# Side-chain swaps in a nanobody against a Bacillus cereus group prolyl hydroxylase family protein

The target, a prolyl hydroxylase family protein from the Bacillus cereus group: LNHEVDQEYKAHYDYFAEHSRSAANNRISTLVMYLNDVEEGGETFFPKLNLSVHPRKGMAVYFEYFYQDQSLNELTLHGGAPVTKGEKWIATQWVRRGTYK

The starting nanobody, numbered sequentially rather than by an antibody scheme: QVQLVESGGGSVQAGGSLRLSCAASGSSISNYVMAWFRQAPGKGREGVAVIRHFTHYADAVKGRFTISQDNAKNTLYLQMNSLKPEDTAMYYCAAVDLYNRVLIPFDPDNYDYWGQGTQVTVSS

Computed backbone of the complex, before any changes:
Amino acid sequence: LNHEVDQEYKAHYDYFAEHSRSAANNRISTLVMYLNDVEEGGETFFPKLNLSVHPRKGMAVYFEYFYQDQSLNELTLHGGAPVTKGEKWIATQWVRRGTYK
Amino acid sequence: QVQLVESGGGSVQAGGSLRLSCAASGSSISNYVMAWFRQAPGKGREGVAVIRHFTHYADAVKGRFTISQDNAKNTLYLQMNSLKPEDTAMYYCAAVDLYNRVLIPFDPDNYDYWGQGTQVTVSS
Repeated sequence: LNHEVDQEYKAHYDYFAEHSRSAANNRISTLVMYLNDVEEGGETFFPKLNLSVHPRKGMAVYFEYFYQDQSLNELTLHGGAPVTKGEKWIATQWVRRGTYK
Repeated sequence: QVQLVESGGGSVQAGGSLRLSCAASGSSISNYVMAWFRQAPGKGREGVAVIRHFTHYADAVKGRFTISQDNAKNTLYLQMNSLKPEDTAMYYCAAVDLYNRVLIPFDPDNYDYWGQGTQVTVSS
């Protein structure tokens, strides 16, 4: 497994935009760490889980894209709502599969 | 389906160290996100540390506590160094698999399996 170090980012992540051809060494999990409170907006949402997470300092969200049988967990489809008041700072940690074959 | 039993709690002077263990049975801990929570008297359960493909720590313990696991022994550990009186609490081992879910790691409602707890008391 590969382990990518934190980075700051103001915009939402869109995992599913990567094509299936990158799945051989794709990200296998994401940890999103919220670095501040956001006054309005900026939720991370998971439409297939009907889940919306409002950013609060010290909170995190973690999800894994693949089941043990390597099938995609489509419930991890997610997006970010616009920040309408304040600003949003996050750090993101990704883990990738290494060479699999 | 997994059963969790904590051990290693006790009393220690401030500045001391303890190592907690959480023995698992019924299923391999490699299938789960594993965590330590703690609860001081009169307070809610708070997250301490989480391990999966990453480790994540509460600010209050970062640099002093280390979470680890030994899959061959099916055991989760928490090494606690430089202990402070405010670390006094009942410590709990928790587990959840991520089948069909997303995790908020320090939200205790996100975990399905819990041990009975082990008491840690740090005297000044």

All structures and binding effects described here were predicted by computation, not measured in a laboratory.

## The target strand around A60

In the H56Y variant, the predicted interaction with the target was about the same as in the starting design. The CDR2 histidine had rested against target M33. Tyrosine kept that contact, reached target A60 and hydrogen-bonded to the backbone of target G58, while binder I104 settled against target M59. These additions brought no clear benefit, and the swap was set aside.

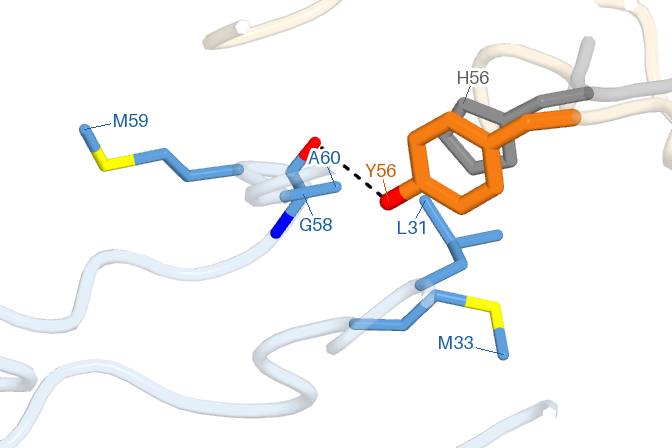
H56Y is shown near target M33, G58 and A60, with the old side chain in gray, the new one in orange and target residues in blue. Dashes in these pictures mark polar contacts in a single prediction; only those that persist from model to model count as bonds in the text.

The P105V variant was a stronger predicted binder than the starting design. The CDR3 proline had lain against target A60 and V61. Valine touched only A60, but formed a backbone-to-backbone hydrogen bond with it. Proline has no amide hydrogen to donate, so replacing it probably let the loop pair better with the target strand. This variant became the best design so far.

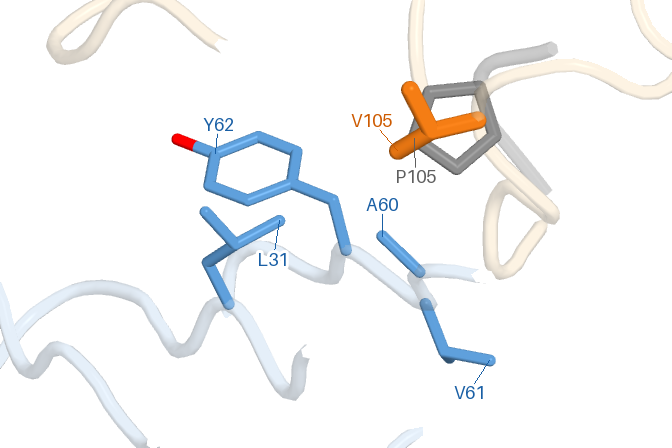
P105V is shown beside target A60, V61 and Y62.

## The surface around target Y62 and Y67

Swapped into the best design so far, F54Y+D59Y+Y99N+I104L impaired predicted binding. In the binder's CDR2, Y54 still lay against target L31 and Y62, H56 gained contact with L31, and Y59 only grazed the target. In CDR3, L104 settled on target V53, but the small N99 largely gave up tyrosine's contact with target Y67, and binder N100 lost its hydrogen bond to that residue. Loosening around Y67 may have contributed, though no single swap could be blamed. None was kept.

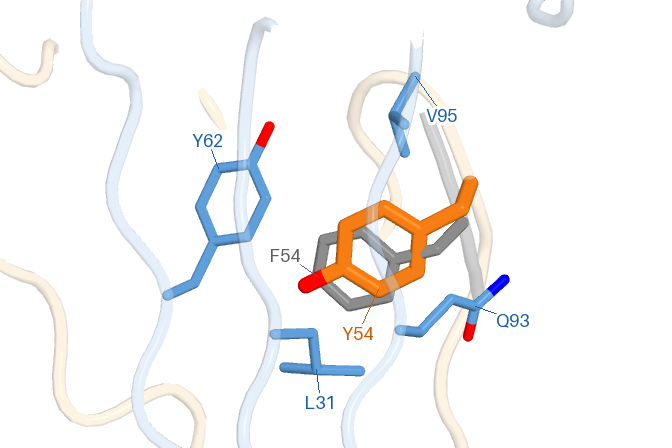
F54Y is shown among target L31, Y62, Q93 and V95.

V33N+R52K+H53N+L98Y, compared with the best design so far, was predicted to reduce affinity. Binder R52 had lain against target Y62 and formed a salt bridge with target E64, whereas lysine, despite its positive charge, hardly reached either. Binder N33 stayed on Y62, and N53 traded histidine's hydrogen bond to target Y100 for bonds to target S29 and Y62. Binder Y98 kept leucine's contact with E64 but not with Y62, and binder N100 let go of target Y67 and L75. The new polar contacts apparently did not offset the losses, and the set was dropped.

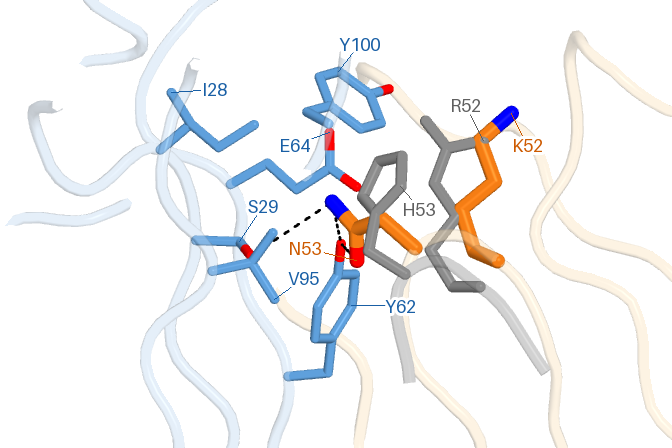
H53N and R52K are shown near target S29, Y62, E64 and Y100.

Put simply, L98F+R101K+L103E+F106I made the binder stick far less tightly in the prediction. No reliable bound arrangement emerged, so only the former contacts offered clues. Binder R101 and F106 had been peripheral, but L98 and L103 had both pressed against target Y62, and L103 had paired with its backbone. A charged glutamate on that aromatic surface, near the acidic target E64, was one plausible problem. These swaps went no further.

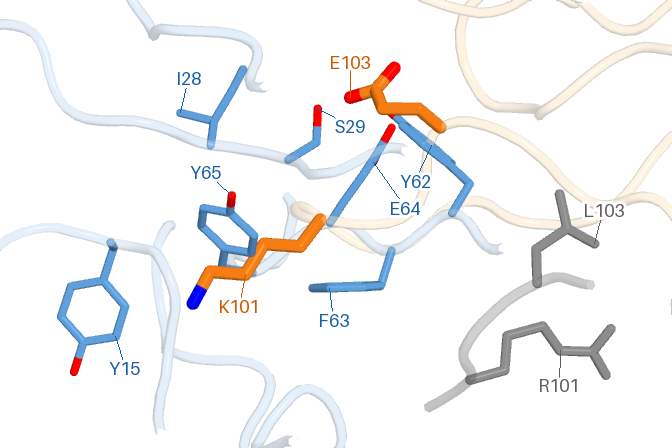
L103E and R101K are shown near target Y62, F63 and E64, with the variant laid onto the earlier design's pose.

In the Y99L+L103G+I104M+F106H variant, the predicted interaction was greatly weakened. Binder G103 retained the backbone hydrogen bond to target Y62 but had no side chain to lay against the ring, and L99 no longer reached target Y67. Binder M104 touched target V53, while H106 remained marginal. Binder L98 also lost target E64, and N100 lost target Y67 and L75. Backbone pairing seemed insufficient without the surrounding side-chain contacts, and the variant was discarded.

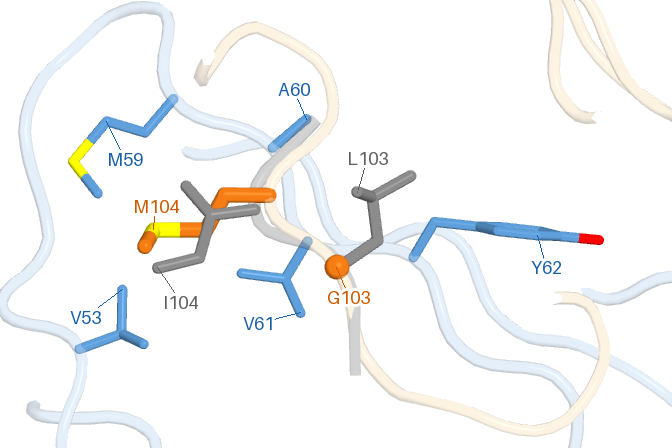
L103G and I104M are shown beside target V53, V61 and Y62.

## The target surfaces at V95 and G58

The H53L+H56Y+D97N+N100Q variant was a stronger predicted binder than the best design so far. Binder H53 had touched target V95 and hydrogen-bonded to target Y100, whereas leucine lay against I28 and V95, a nonpolar pair suited to an aliphatic side chain. Binder Y56 again reached target A60 and the G58 backbone, and N97, like the aspartate before it, made no lasting contact. Binder Q100 stayed on target L75 and held Y67 through a backbone hydrogen bond, while binder V102 gained target T76.

H56Y alone had been neutral earlier, which hinted that the gain came from the other swaps or from the combination. All four were carried forward with P105V as the new best design so far.

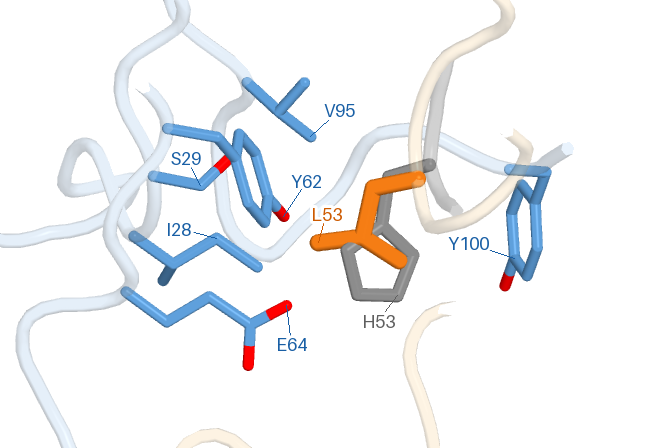
H53L is shown near target I28, V95 and Y100.

Swapped into this design, V105K severely impaired predicted binding. Lysine kept valine's backbone pairing with target A60, spread over target G58 and M59, and hydrogen-bonded to the G58 backbone. Binder N31 and V102 also picked up target Q68 and V61, respectively. However, binder Q100 lost its bond to target Y67, V102 left T76 and I104 left V53. The long, charged side chain may have shifted CDR3 out of its preferred seating, at a cost the new contacts did not repay. Valine stayed.

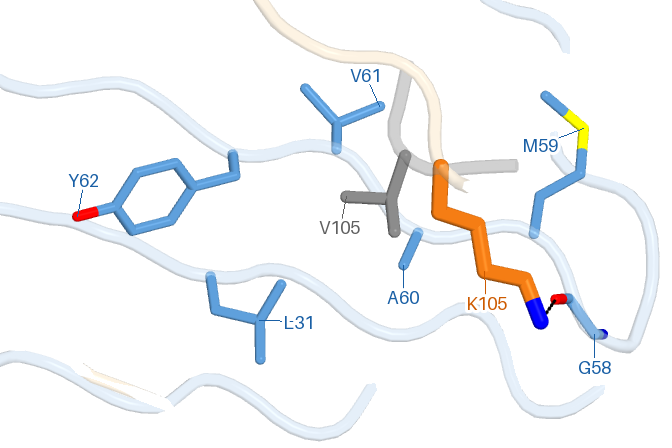
V105K is shown beside target G58, M59 and A60.

## Binder side chains facing target E64, L31 and Y67

R52Y, compared with the best design so far, was predicted to reduce affinity. Tyrosine still rested on target Y62, but being uncharged, it could not replace the salt bridge to target E64. Binder V33, L53 and L98 also lost contact with target Y62, I28 and E64, respectively. Arginine was retained, and seemed to supply both a complementary charge and a shape that suited its neighbors.

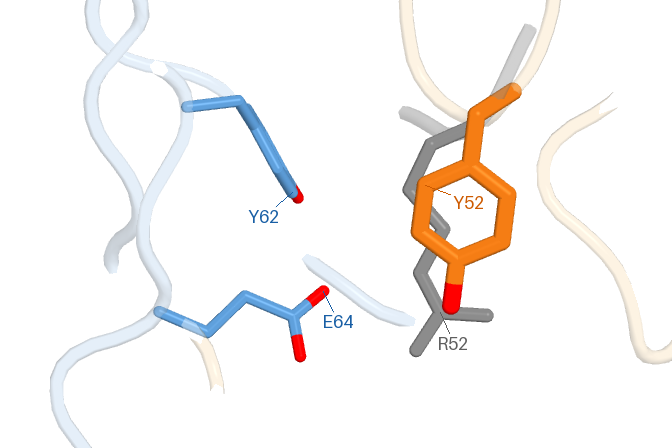
R52Y is shown with target Y62 and E64.

Put simply, F54Y made the binder stick less tightly in the prediction. Phenylalanine had lain against both target L31 and Y62, while tyrosine kept only Y62. The L31 contact had survived when this swap came with others, so its loss might not have been the whole explanation. The added hydroxyl was probably awkward to accommodate on this largely nonpolar patch, and F54 remained.

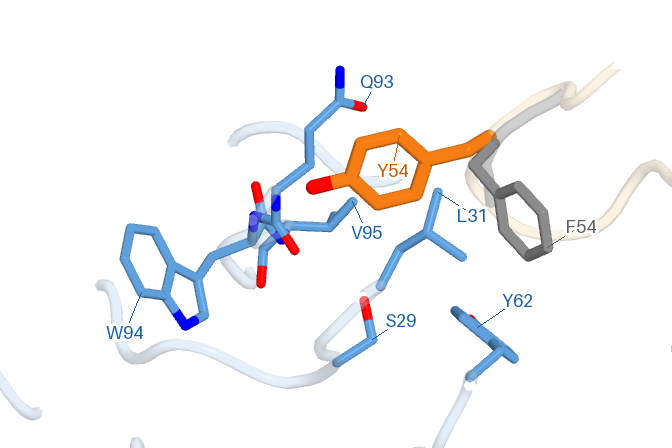
F54Y is shown among target L31, Y62, Q93 and V95.

In the Y99R variant, the predicted interaction was weakened. The CDR3 tyrosine had leaned on target Y67, but the flexible arginine found no stable partner. Binder Q100 lost its backbone hydrogen bond to Y67, and binder V102 exchanged target T76 for L51. The ring-to-ring contact probably helped hold this part of the loop in place, in keeping with the loosening seen in the variants carrying N99 and L99. Tyrosine was kept.

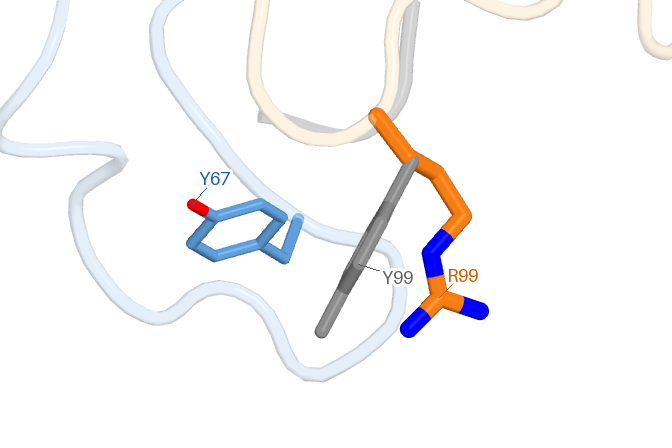
Y99R is shown with target Y67.

## The nonpolar patches at target F46, V53 and Y62

The L53I+F54S+Y99H+V102Y variant was a much weaker predicted binder than the best design so far, and could not be placed on the target with confidence. Binder V102 had nestled among target F46, L49, F63 and T76, where tyrosine might have been too large. Serine removed the binder ring that had covered target L31 and Y62, while the other swaps altered the side chains facing target I28, V95 and Y67. Their effects could not be separated, and all were dropped.

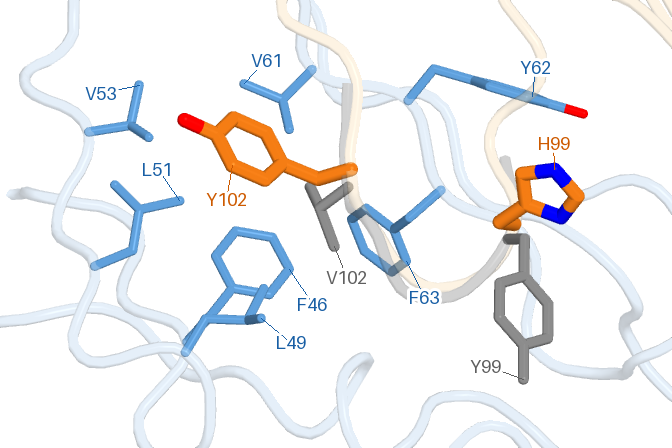
V102Y and Y99H are shown in a view that includes target F46, L49 and F63.

Swapped into the best design so far, R52G+F54W+Q100V+L103F sharply impaired predicted binding and left no trustworthy model of the complex. Binder R52, F54 and L103 had all touched target Y62, and Q100 had met target Y67 and L75. Glycine removed the charge that had paired with target E64, while the larger rings may have crowded Y62. Nothing was carried forward.

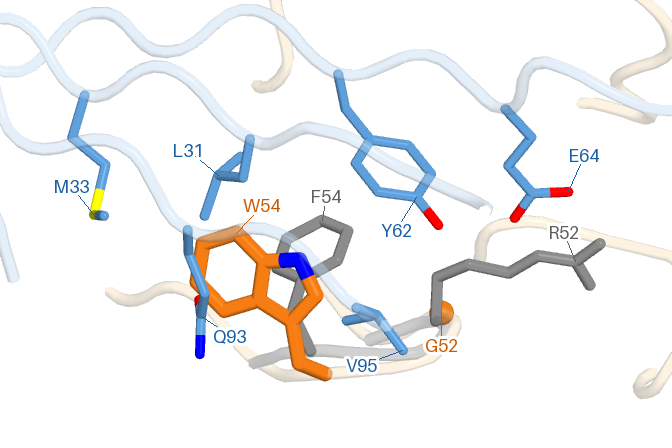
F54W and R52G are shown near target L31, Y62 and E64, with the variant laid onto the earlier design's pose.

I104L, compared with the best design so far, was predicted to leave affinity about the same. Leucine kept isoleucine's contact with target V53 and added V61, while binder L103 lost its side-chain contact with target Y62. This CDR3 position appeared to accept either of these similarly sized hydrophobic residues. With no clear gain, isoleucine stayed.

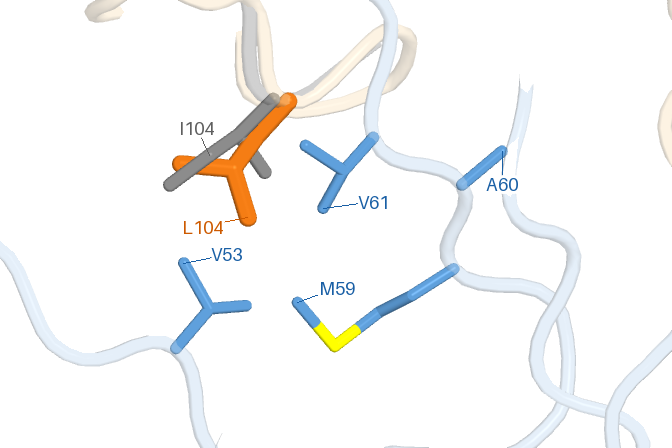
I104L is shown beside target V53 and V61.

Put simply, V33F made the binder stick less tightly in the prediction. At this CDR1 position, both valine and phenylalanine rested on target Y62, so the contacts did not explain the decline. The larger ring may have fitted poorly among the other binder side chains gathered there. Valine was retained.

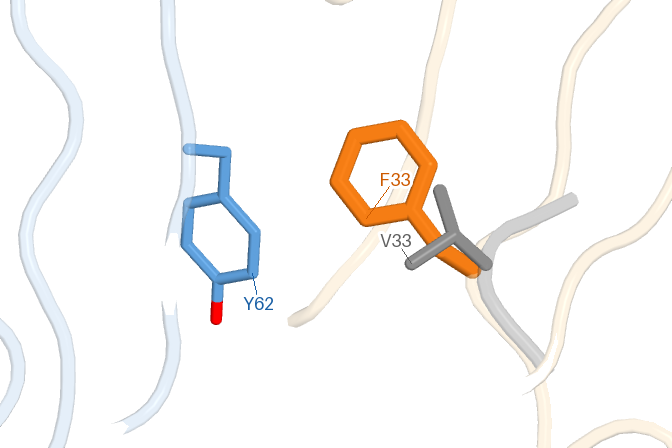
V33F is shown with target Y62.

## The stretch from target Y62 to L75

In the F54W+Q100W+V102W+V105M variant, the predicted interaction was greatly weakened, and no dependable pose was found. Every swap enlarged a binder side chain already in contact: F54 at target L31 and Y62, Q100 at Y67 and L75, V102 at F46, L49 and F63, and V105 at A60. Crowding was a reasonable suspicion, though it could not be traced to one site. The variant was discarded.

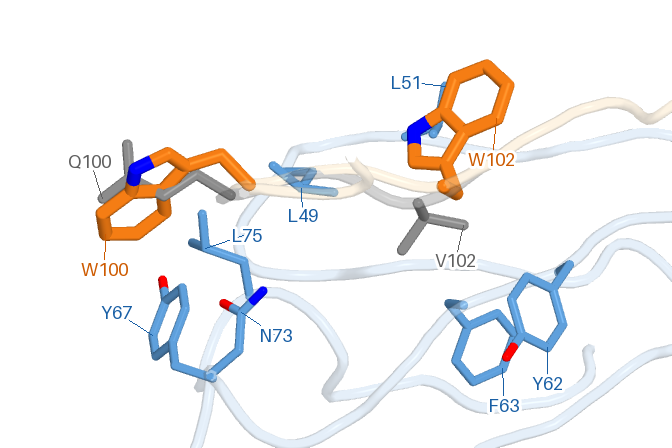
V102W and Q100W are shown near target L49, F63, Y67 and L75.

The R52G+Q100L+L103Y+V105I variant was a far weaker predicted binder than the best design so far. Its placement was too uncertain to reveal contacts. Glycine again ruled out the salt bridge to target E64, and the other swaps changed the CDR3 residues that had hydrogen-bonded to target Y67, Y62 and A60. Backbone bonds can survive a swap, but only if the new side chains let the loop sit as before. None of these was adopted.

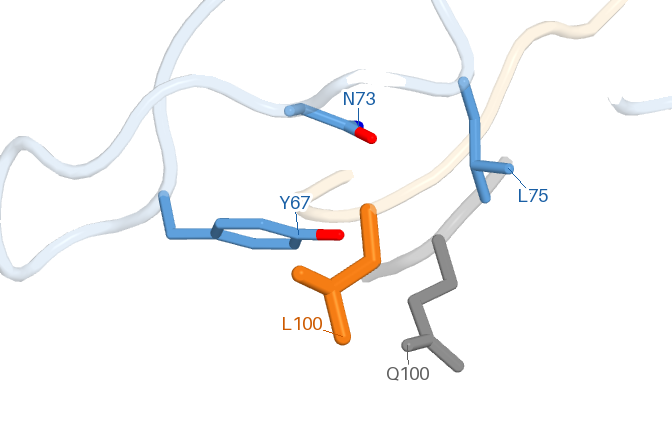
Q100L is shown near target Y67, N73 and L75.

Swapped into the best design so far, R52W impaired predicted binding. Tryptophan lay against target Y62 and hydrogen-bonded to target E64, but lacked arginine's charge. As with tyrosine here, binder V33 lost Y62 and L53 lost target I28, and this time binder Q100 also lost its bond to target Y67. A neutral hydrogen bond from a bulky ring appeared to be a poor substitute for the salt bridge, so arginine stayed.

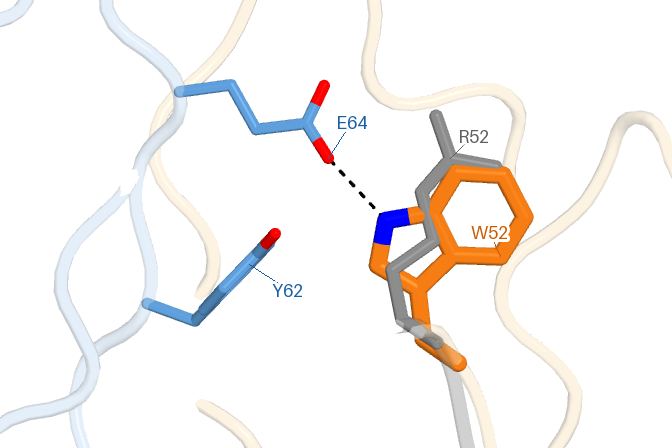
R52W is shown with target Y62 and E64.

N31W+L53F+Y99S+L103Y, compared with the best design so far, was predicted to reduce affinity greatly. Binder W31 made fuller contact with target Q68 than asparagine had, but F53 kept only target V95 and lost I28. Binder S99 gave up target Y67 and made a backbone hydrogen bond to target N73. Binder Y103 preserved the backbone pairing with target Y62 without leucine's side-chain contact, and Q100 released target Y67 and L75. The gains at the edge probably could not make up for these losses, and the set was rejected.

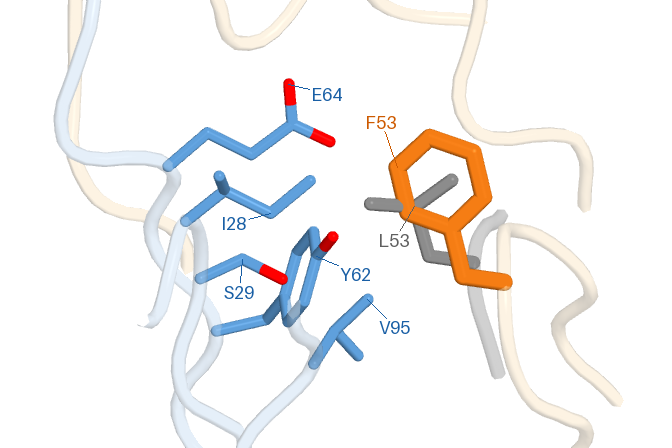
L53F is shown near target I28, Y62 and V95.

## What this target wants from a binder

The best design overall carried H53L+H56Y+D97N+N100Q+P105V. It was predicted to bind far better than the starting nanobody, with moderate confidence in the modelled interface.

Its sequence: QVQLVESGGGSVQAGGSLRLSCAASGSSISNYVMAWFRQAPGKGREGVAVIRLFTYYADAVKGRFTISQDNAKNTLYLQMNSLKPEDTAMYYCAAVNLYQRVLIVFDPDNYDYWGQGTQVTVSS

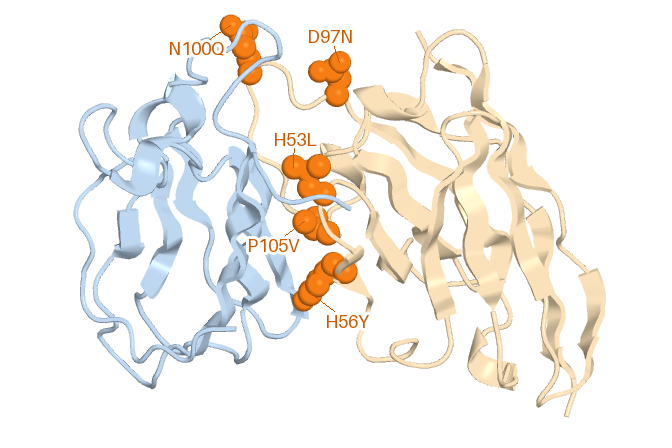
The whole final complex is shown with the target in pale blue, the binder in pale orange and the side chains that differ from the start as orange spheres.

The predictions favored a close fit around target Y62, supplied by binder V33, R52, F54, L98 and L103. Single swaps supported a small side chain at 33, an arginine at 52 to pair with target E64, and a ring without a hydroxyl at 54, facing target L31.

In CDR3, they favored backbone pairing of binder 103 with target Y62 and of binder 105 with target A60, where valine did better than proline or lysine. Isoleucine or leucine served at binder 104 against target V53, and tyrosine was preferred at binder 99 against target Y67. Binder V102 sat among target F46, L49 and F63, though it was never swapped alone. Binder L53 on target I28 and V95, Y56 on M33 and A60, and Q100 on Y67 and L75 were favored only as a group, together with N97.

The predictions argued against aromatic rings at binder 33 and 52, lysine at 105 and arginine at 99, and against enlarging several contact residues at once. Added contacts often brought no benefit, especially when the salt bridge to target E64 or the hold on target Y67 was lost.